# Substitutions in a minibinder against a Crocosphaera watsonii PEP-CTERM protein

The site posed a problem of mixed chemistry. Arginines lay close to acidic residues, so a charge that attracted one neighbor could repel the next, while nearby loops presented both aromatic rings and backbone groups available for hydrogen bonding. This surface belonged to a PEP-CTERM protein-sorting domain-containing protein from Crocosphaera watsonii, and an 80-residue minibinder faced it mainly with its first helix and first strand.

Target sequence: MRNYLLGSLLTIGLSFSIFSEVKAATISLDFDRLPNQQGWIRESNRSGTAFSVDGTKLIQNSIGRGSFVKTFRMNNVIDPDKHFTLSFTARYLNQEVVSSTVSTFSFVVYLYDANRRFHLAFGRSAFQNRVDTSVFNDYRLEGSFSTGVASLYINDTFIRDFNTETVRDSRNFIGFGDSTYTANAHAELTNFTFTQKEISAVPEPLTILGTGTAIAFGAGFKRKLAKTKKK

Starting binder sequence: GLEDLVEDIYNFVKEVQNNDDIDEDKDAEYEVDFYLKDGDTIRVVVKYDGKKKKFTIIFSSIKIPALADEILAEVEEKLS

Predicted complex (target, then binder):
Amino acid sequence: MRNYLLGSLLTIGLSFSIFSEVKAATISLDFDRLPNQQGWIRESNRSGTAFSVDGTKLIQNSIGRGSFVKTFRMNNVIDPDKHFTLSFTARYLNQEVVSSTVSTFSFVVYLYDANRRFHLAFGRSAFQNRVDTSVFNDYRLEGSFSTGVASLYINDTFIRDFNTETVRDSRNFIGFGDSTYTANAHAELTNFTFTQKEISAVPEPLTILGTGTAIAFGAGFKRKLAKTKKK
Amino acid sequence: GLEDLVEDIYNFVKEVQNNDDIDEDKDAEYEVDFYLKDGDTIRVVVKYDGKKKKFTIIFSSIKIPALADEILAEVEEKLS
Repeated sequence: MRNYLLGSLLTIGLSFSIFSEVKAATISLDFDRLPNQQGWIRESNRSGTAFSVDGTKLIQNSIGRGSFVKTFRMNNVIDPDKHFTLSFTARYLNQEVVSSTVSTFSFVVYLYDANRRFHLAFGRSAFQNRVDTSVFNDYRLEGSFSTGVASLYINDTFIRDFNTETVRDSRNFIGFGDSTYTANAHAELTNFTFTQKEISAVPEPLTILGTGTAIAFGAGFKRKLAKTKKK
Repeated sequence: GLEDLVEDIYNFVKEVQNNDDIDEDKDAEYEVDFYLKDGDTIRVVVKYDGKKKKFTIIFSSIKIPALADEILAEVEEKLS
């Protein structure tokens, strides 16, 4: 009886260690197949297609489809403790409002972890006053859920920071598509990648030498400084 | 308005129910944005339990938590 109890505890410990490292570091899209043919979950309120591929890009065209929603997501791929880089090339060619009163976006790219999200909405965003979205631009969102901040770059130019929004339902996924019931759009997407890497644990000398704010520099250095505390 | 949001959520669920591409035996989870008149959005998660054959509707947006029960009750009444 005693030997079985010891064996059971050891087996449980080893099993937990083995299963802890399953999340992929890089996610990408191929453009010779639809996303649901390469491991993305597709969800739509209607049959038929508003999405096509031509070998180089994904085309969303829901114009004329009425109150149409079709999205693609990949569950359980985000590690909130890692720094992510989301990169894609896209253009937003046309939109329509299906409901009588609201002119809004109908192509989104979003990231969820727990009760928090980052949300890029084409057709309604401050970044759309900064660039012509009707041509292909390179979008790059870099940040982490642990800080709750991500920085958007368009064609390598810094545009703005985003804070996470709080959401009520706890989820983990990357998603994109036509998520809006009352609007439709023609958008095109290519060069989609999502990567994650460990956040640096060691502050750089420039971080310590931040512009004359030795008292204030602790914000980005807090975990290390918590042991030594500024006196 | 409220009536417009209730009608849009109801119609979305009916459209999902009538979609021949849906596998009735599999779980599904739809995240959908609805626009308010002032340009704000309400995000709704519609969950389908393939074993129980039952929809559950959740307001994922924080913006209207006080109205959530009223809207859900009206949608449930329309679906019954």

All structures and binding effects described here were computed, and none was measured experimentally. Each design was made from and compared with the template, meaning the best sequence up to that point.

## Design 1: Glu15 to His and Ala28 to Glu

Glu15 to His with Ala28 to Glu was predicted to reduce affinity relative to the starting template. In the binder's first helix, Glu15 had hydrogen-bonded to target Asn45 and Tyr181 and formed a salt bridge with Arg46, while Ala28, on the first strand, had grazed target Glu43. The variant could not be placed reliably. Losing the salt bridge or bringing two acids together might have been responsible, but neither was tested alone.

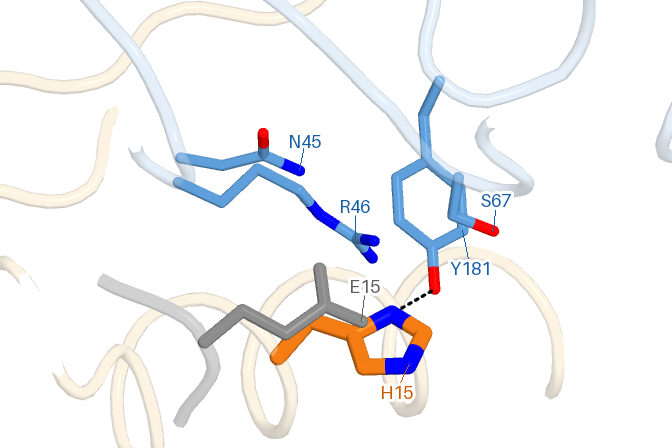
Binder Glu15 to His, with the old side chain gray, the new one orange, and target Asn45, Arg46, Ser67 and Tyr181 blue. Only one of the repeated predictions is pictured each time, with dashes for its possible hydrogen bonds; the text goes by what most predictions agree on, which may be fewer bonds.

## Design 2: Ser61 to Asn

Introducing Ser61 to Asn lowered the binder's predicted affinity. The serine, on the third strand, had made no consistent target contact, and the variant's binding arrangement was uncertain, so the contacts offered no explanation.

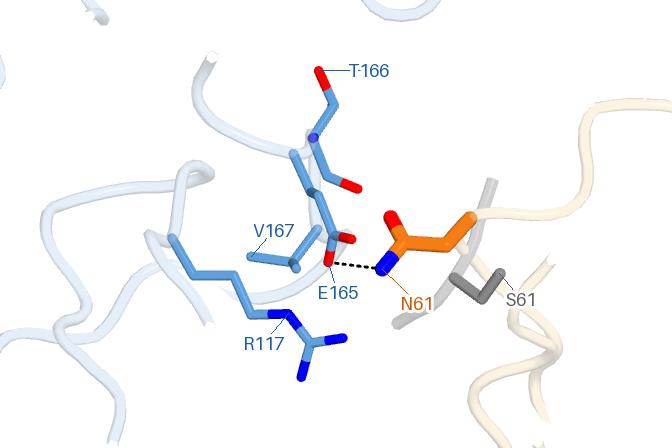
Binder Ser61 to Asn, with target Arg117, Glu165, Thr166 and Val167.

## Design 3: Phe59 to Glu and Ile62 to Gln

Changing Phe59 to Glu and Ile62 to Gln seemed to hurt modelled binding. On the binder's third strand, Phe59 had hydrogen-bonded through its backbone to target Arg168, and Ile62 in the following loop had brushed target Thr166 and Arg168. Both substitutions made hydrophobic positions polar, but no dependable complex emerged to show what that disturbed.

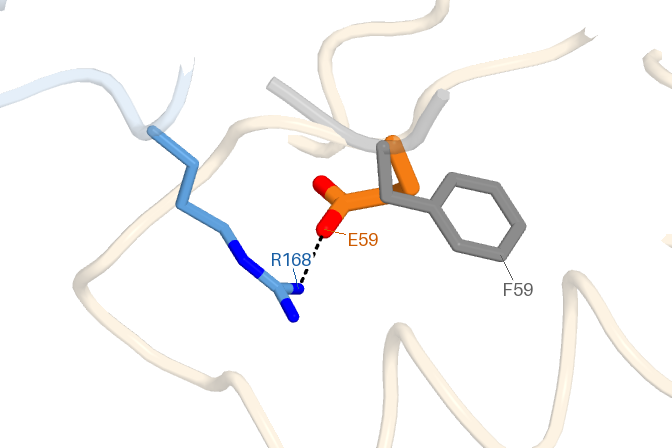
Binder Phe59 to Glu, with target Arg168.

## Design 4: Asn19 to Asp

The sequence containing Asn19 to Asp was predicted to bind more loosely. From a binder loop, Asn19 had hydrogen-bonded to the backbone of target Ser44, Arg46 and Ser47. The variant had no trustworthy placement, but a plausible cause was that a carboxylate, unlike an amide, cannot donate hydrogen bonds to backbone carbonyls.

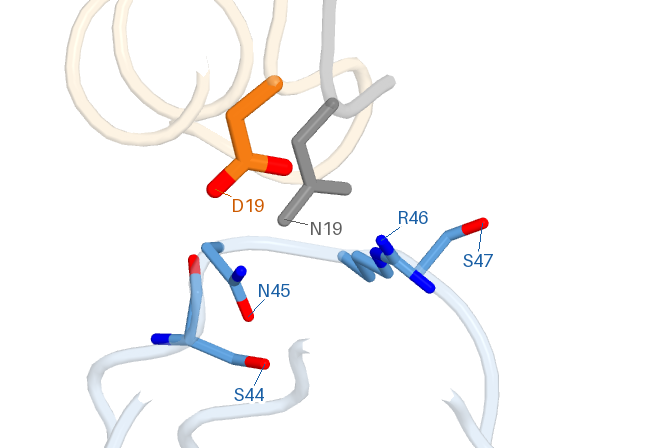
Binder Asn19 to Asp, overlaid on the template's pose, with target Ser44, Asn45, Arg46 and Ser47.

## Design 5: Glu29 to Gly

The computed consequence of Glu29 to Gly was weakened binding, so the starting sequence remained the template. On the binder's first strand, Glu29 had formed salt bridges with target Arg73 and Arg171 and packed against the latter. The variant's position was unresolved. Glycine removed the side chain that made these contacts and may also have loosened the strand.

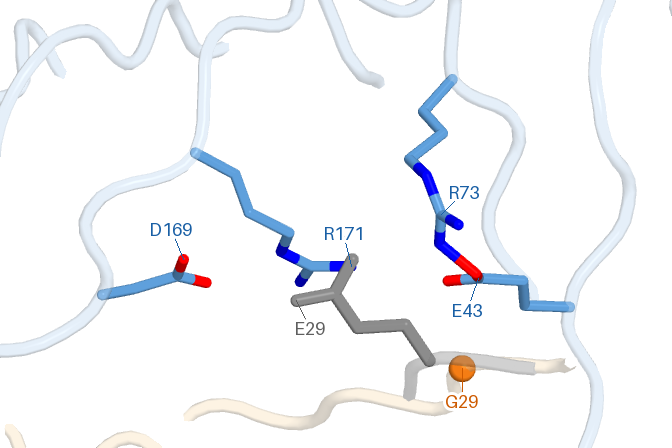
Binder Glu29 to Gly, with target Glu43, Arg73, Asp169 and Arg171.

## Design 6: Glu15 to Asp and Asp33 to Asn

Once Glu15 to Asp and Asp33 to Asn were introduced, the predicted interaction strengthened greatly, and this design became the template. The shorter Asp15 kept the salt bridge to target Arg46 and the hydrogen bond to Tyr181, but lost contact with Asn45. On the binder's first strand, Asn33 retained backbone pairing with target Ser179, lost it with Tyr181, and gained a hydrogen bond to Arg117.

The helix contacts also shifted, with binder Asp4 reaching target Thr101 and binder Asp8 moving from target Tyr181 to Thr182. The gain may have reflected a better overall seating, and neither substitution could be credited separately.

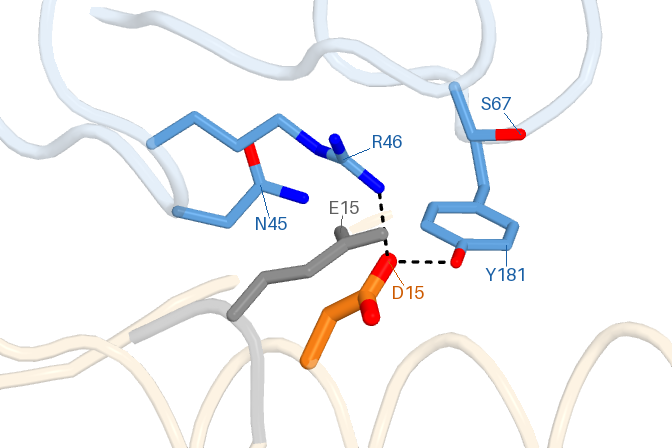
Binder Glu15 to Asp, with target Asn45, Arg46, Ser67 and Tyr181.

## Design 7: Glu29 to Val

Glu29 to Val was predicted to enhance affinity over the template and was carried forward. Valine gave up the salt bridges to target Arg73 and Arg171 but still rested against Arg171, and it removed a negative charge from beside target Asp169. Its branched side chain favors strand geometry, so it may have offered support and packing that glycine could not.

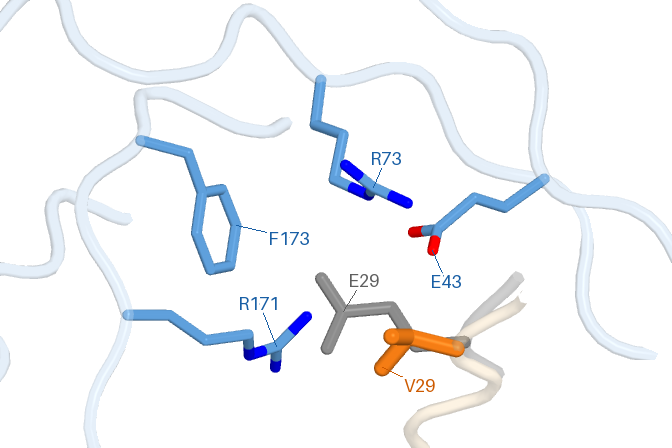
Binder Glu29 to Val, with target Glu43, Arg73, Arg171 and Phe173.

## Design 8: Arg43 to Val

Introducing Arg43 to Val raised predicted affinity, and the substitution joined the template. On the binder's second strand, Arg43 had hydrogen-bonded to target Tyr112 and paired with Asp169, but it had also lain near target Arg117 and Arg171. Valine only skimmed the surface, while binder Val45 and Ser60 gained packing against target Asp169 and Val167, respectively. Relief of repulsion and crowding plausibly outweighed the lost polar contacts.

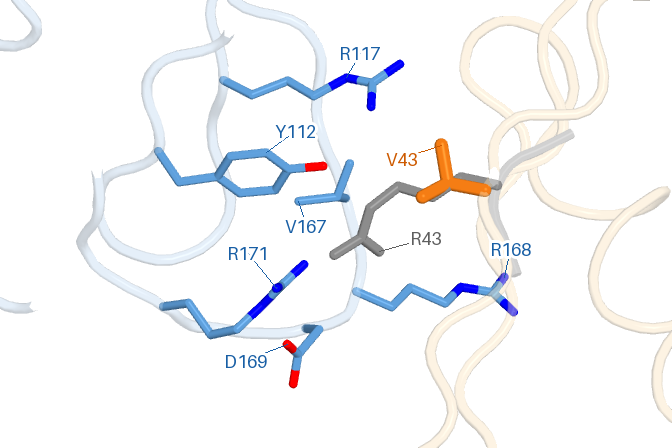
Binder Arg43 to Val, with target Tyr112, Arg117, Val167, Arg168, Asp169 and Arg171.

## Design 9: Tyr30 to Ile

The Tyr30 to Ile substitution seemed to do little to computed binding, and the template stayed as it was. Both side chains lay against target Ser44, suggesting that this first-strand contact did not require a ring. The binder's helix gained contact with target Asn45 while losing some with Tyr181.

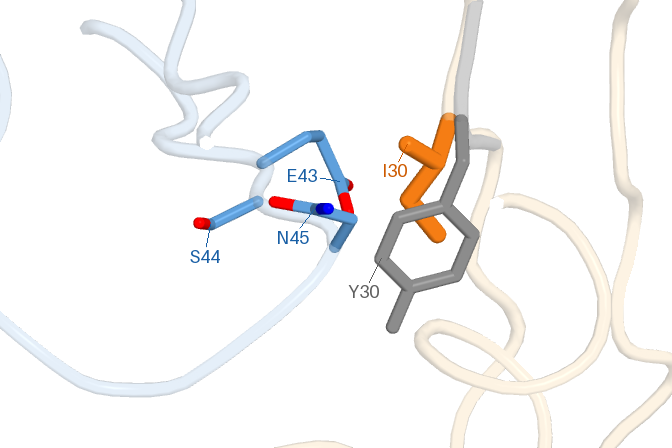
Binder Tyr30 to Ile, with target Glu43, Ser44 and Asn45.

## Design 10: Asn33 to Gln and Tyr35 to Asn

The sequence containing Asn33 to Gln and Tyr35 to Asn was predicted to bind far more loosely and was set aside. On the binder's first strand, Tyr35 had packed against target Ser103, Phe105, His119, Ala121 and Thr180, hydrogen-bonded to His119, and paired its backbone with Ser103. Asparagine kept only the packing on Ser103.

Binder Gln33 still bonded to target Arg117 and the Ser179 backbone and newly reached His119, though its side-chain bond to Ser179 disappeared. Loss of the ring's broad contact looked the likelier cause, but the paired substitutions left that unproven.

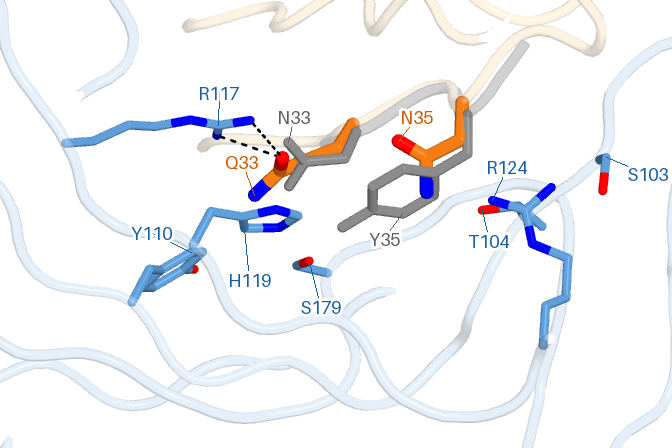
Binder Tyr35 to Asn and Asn33 to Gln, with target residues including Ser103, Arg117, His119 and Ser179.

## Design 11: Ala28 to His and Val29 to Lys

The predicted consequence of Ala28 to His with Val29 to Lys was weakened binding, and neither was kept. Binder His28 gained a hydrogen bond to target Glu43, and binder Lys29 formed a salt bridge with target Asp169, but valine's packing on target Arg171 was lost. That loss, or a positive charge in an arginine-rich region, may have cost more than the new bonds returned.

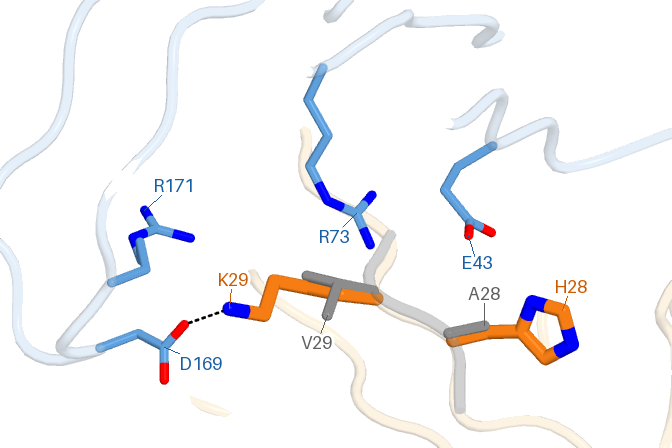
Binder Val29 to Lys and Ala28 to His, with target Glu43, Arg73, Asp169 and Arg171.

## Design 12: Tyr30 to Ile and Phe59 to Ile

Once Tyr30 to Ile and Phe59 to Ile were introduced, the modelled interaction strengthened, and both entered the template. Binder Ile30 kept the contact with target Ser44. Where Phe59 had by now only grazed target Arg168, Ile59 made a backbone hydrogen bond to it. Binder Phe12, Asp15 and Val16 also gained contact with target Asn45.

Tyr30 to Ile alone had been neutral on the same template, which pointed to Ile59, by itself or together with Ile30. A strand-favoring side chain may have positioned the backbone better.

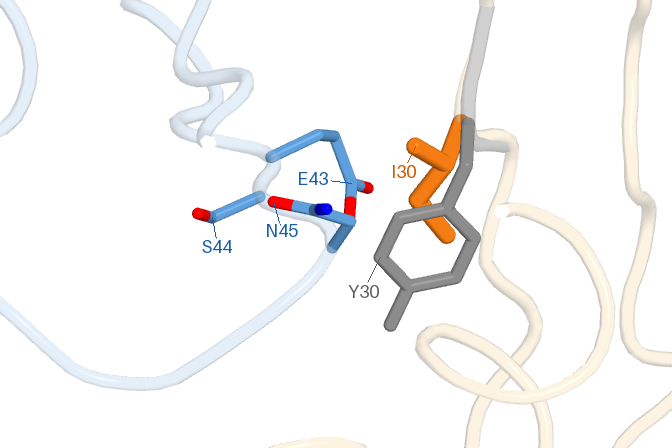
Binder Tyr30 to Ile, beside target Glu43, Ser44 and Asn45.

## Design 13: Asp8 to Phe and Val29 to Asp

Asp8 to Phe with Val29 to Asp was predicted to roughly preserve affinity, leaving the template unchanged. In the binder's first helix, position 8 exchanged hydrogen bonds to target Ser99 and Thr101 for packing on Ser99, Tyr181 and Thr182. Binder Asp29 replaced valine's packing with salt bridges to target Arg73 and Arg171 but lay near Asp169. Each exchange could have been even, or the two could have cancelled.

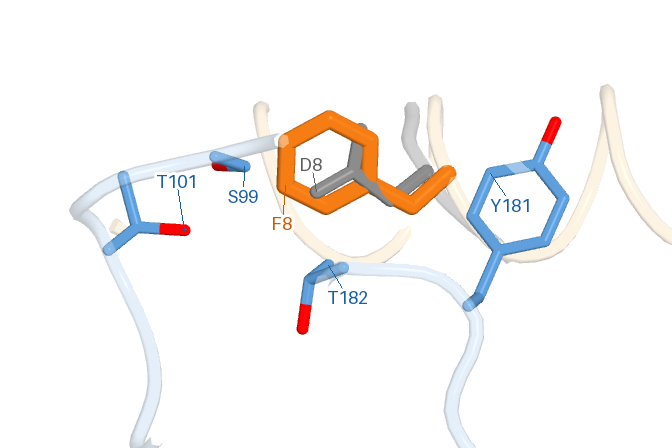
Binder Asp8 to Phe, with target Ser99, Thr101, Tyr181 and Thr182.

## Design 14: Ile64 to Asp

Introducing Ile64 to Asp kept predicted affinity about level, and it was not adopted. Neither residue at this binder loop position made lasting contact with the target, which probably explained the tolerance for such different chemistry.

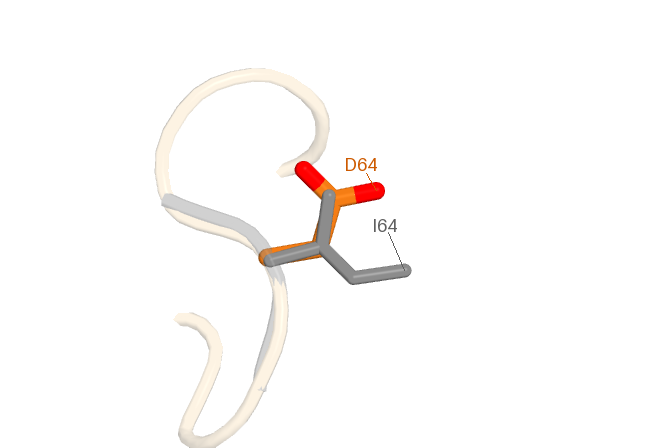
Binder Ile64 to Asp, with no target residue near enough to be drawn.

## Design 15: Val29 to Glu and Asp69 to Glu

Changing Val29 to Glu and Asp69 to Glu seemed to make little difference to modelled binding, and the template was retained. Binder Glu29 recovered its salt bridges to target Arg73 and Arg171, along with its proximity to Asp169. In the binder's second helix, Asp69 had formed a salt bridge with target Arg168, which Glu69 scarcely reached. The contacts did not explain why reversing Design 7 carried no clear cost, so valine's advantage may have depended on the surrounding sequence.

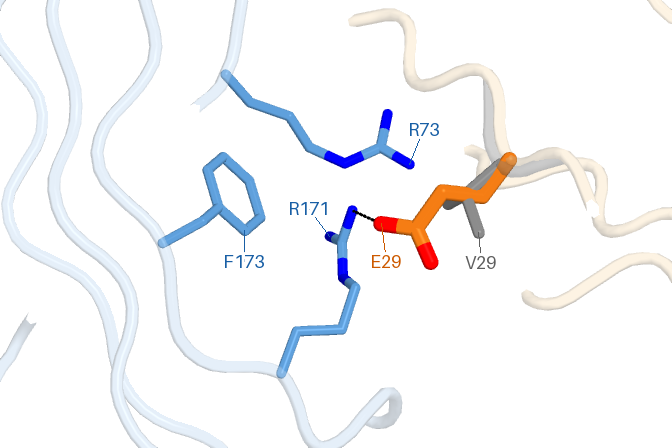
Binder Val29 to Glu, with target Arg73, Arg171 and Phe173.

## Design 16: Asp4 to Glu

The sequence containing Asp4 to Glu was predicted to bind about as tightly as the template and did not replace it. Both acids, early in the binder's first helix, rested on target Thr101, and the extra methylene added no new contact.

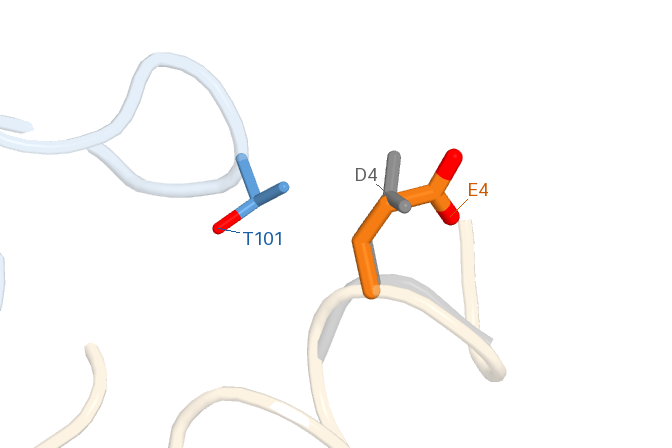
Binder Asp4 to Glu, with target Thr101.

## What the predictions favored

Design 12 was the best overall, with predicted binding far stronger than that of the start. It carried Glu15 to Asp, Glu29 to Val, Tyr30 to Ile, Asp33 to Asn, Arg43 to Val and Phe59 to Ile, and its interface was modelled with confidence.

Final binder sequence: GLEDLVEDIYNFVKDVQNNDDIDEDKDAVIEVNFYLKDGDTIVVVVKYDGKKKKFTIIISSIKIPALADEILAEVEEKLS

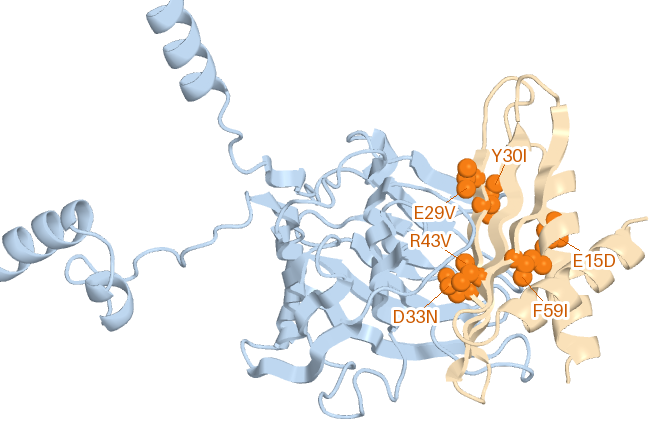
The whole final complex, with the target pale blue, the binder pale orange, and side chains that differ from the start as orange spheres.

The predictions favored a binder whose first strand paired with the backbone of target Ser103 and Ser179. On that strand, a short amide at position 33 reached target Arg117, and a tyrosine at 35 covered target Phe105, His119, Ala121 and Thr180. Alongside it, a short acid at binder position 15 engaged target Arg46 and Tyr181, and an amide at 19 bonded to the backbone of target Ser44. The preferences for Asp15 and Asn33 were seen only as a pair.

Near the target's arginines, the predictions favored uncharged, branched residues: valine at binder position 43, isoleucine at 59 in company with Ile30, and valine at 29, where acids were also tolerated in paired substitutions. Binder positions 4, 30 and 64 accepted the alternatives tried. The choices to avoid were glycine at 29, aspartate at 19, arginine at 43 and asparagine at 61. On the less direct evidence of paired substitutions, the predictions also disfavored losing the acid at 15, placing lysine at 29, making 59 and 62 polar, and removing the ring at 35.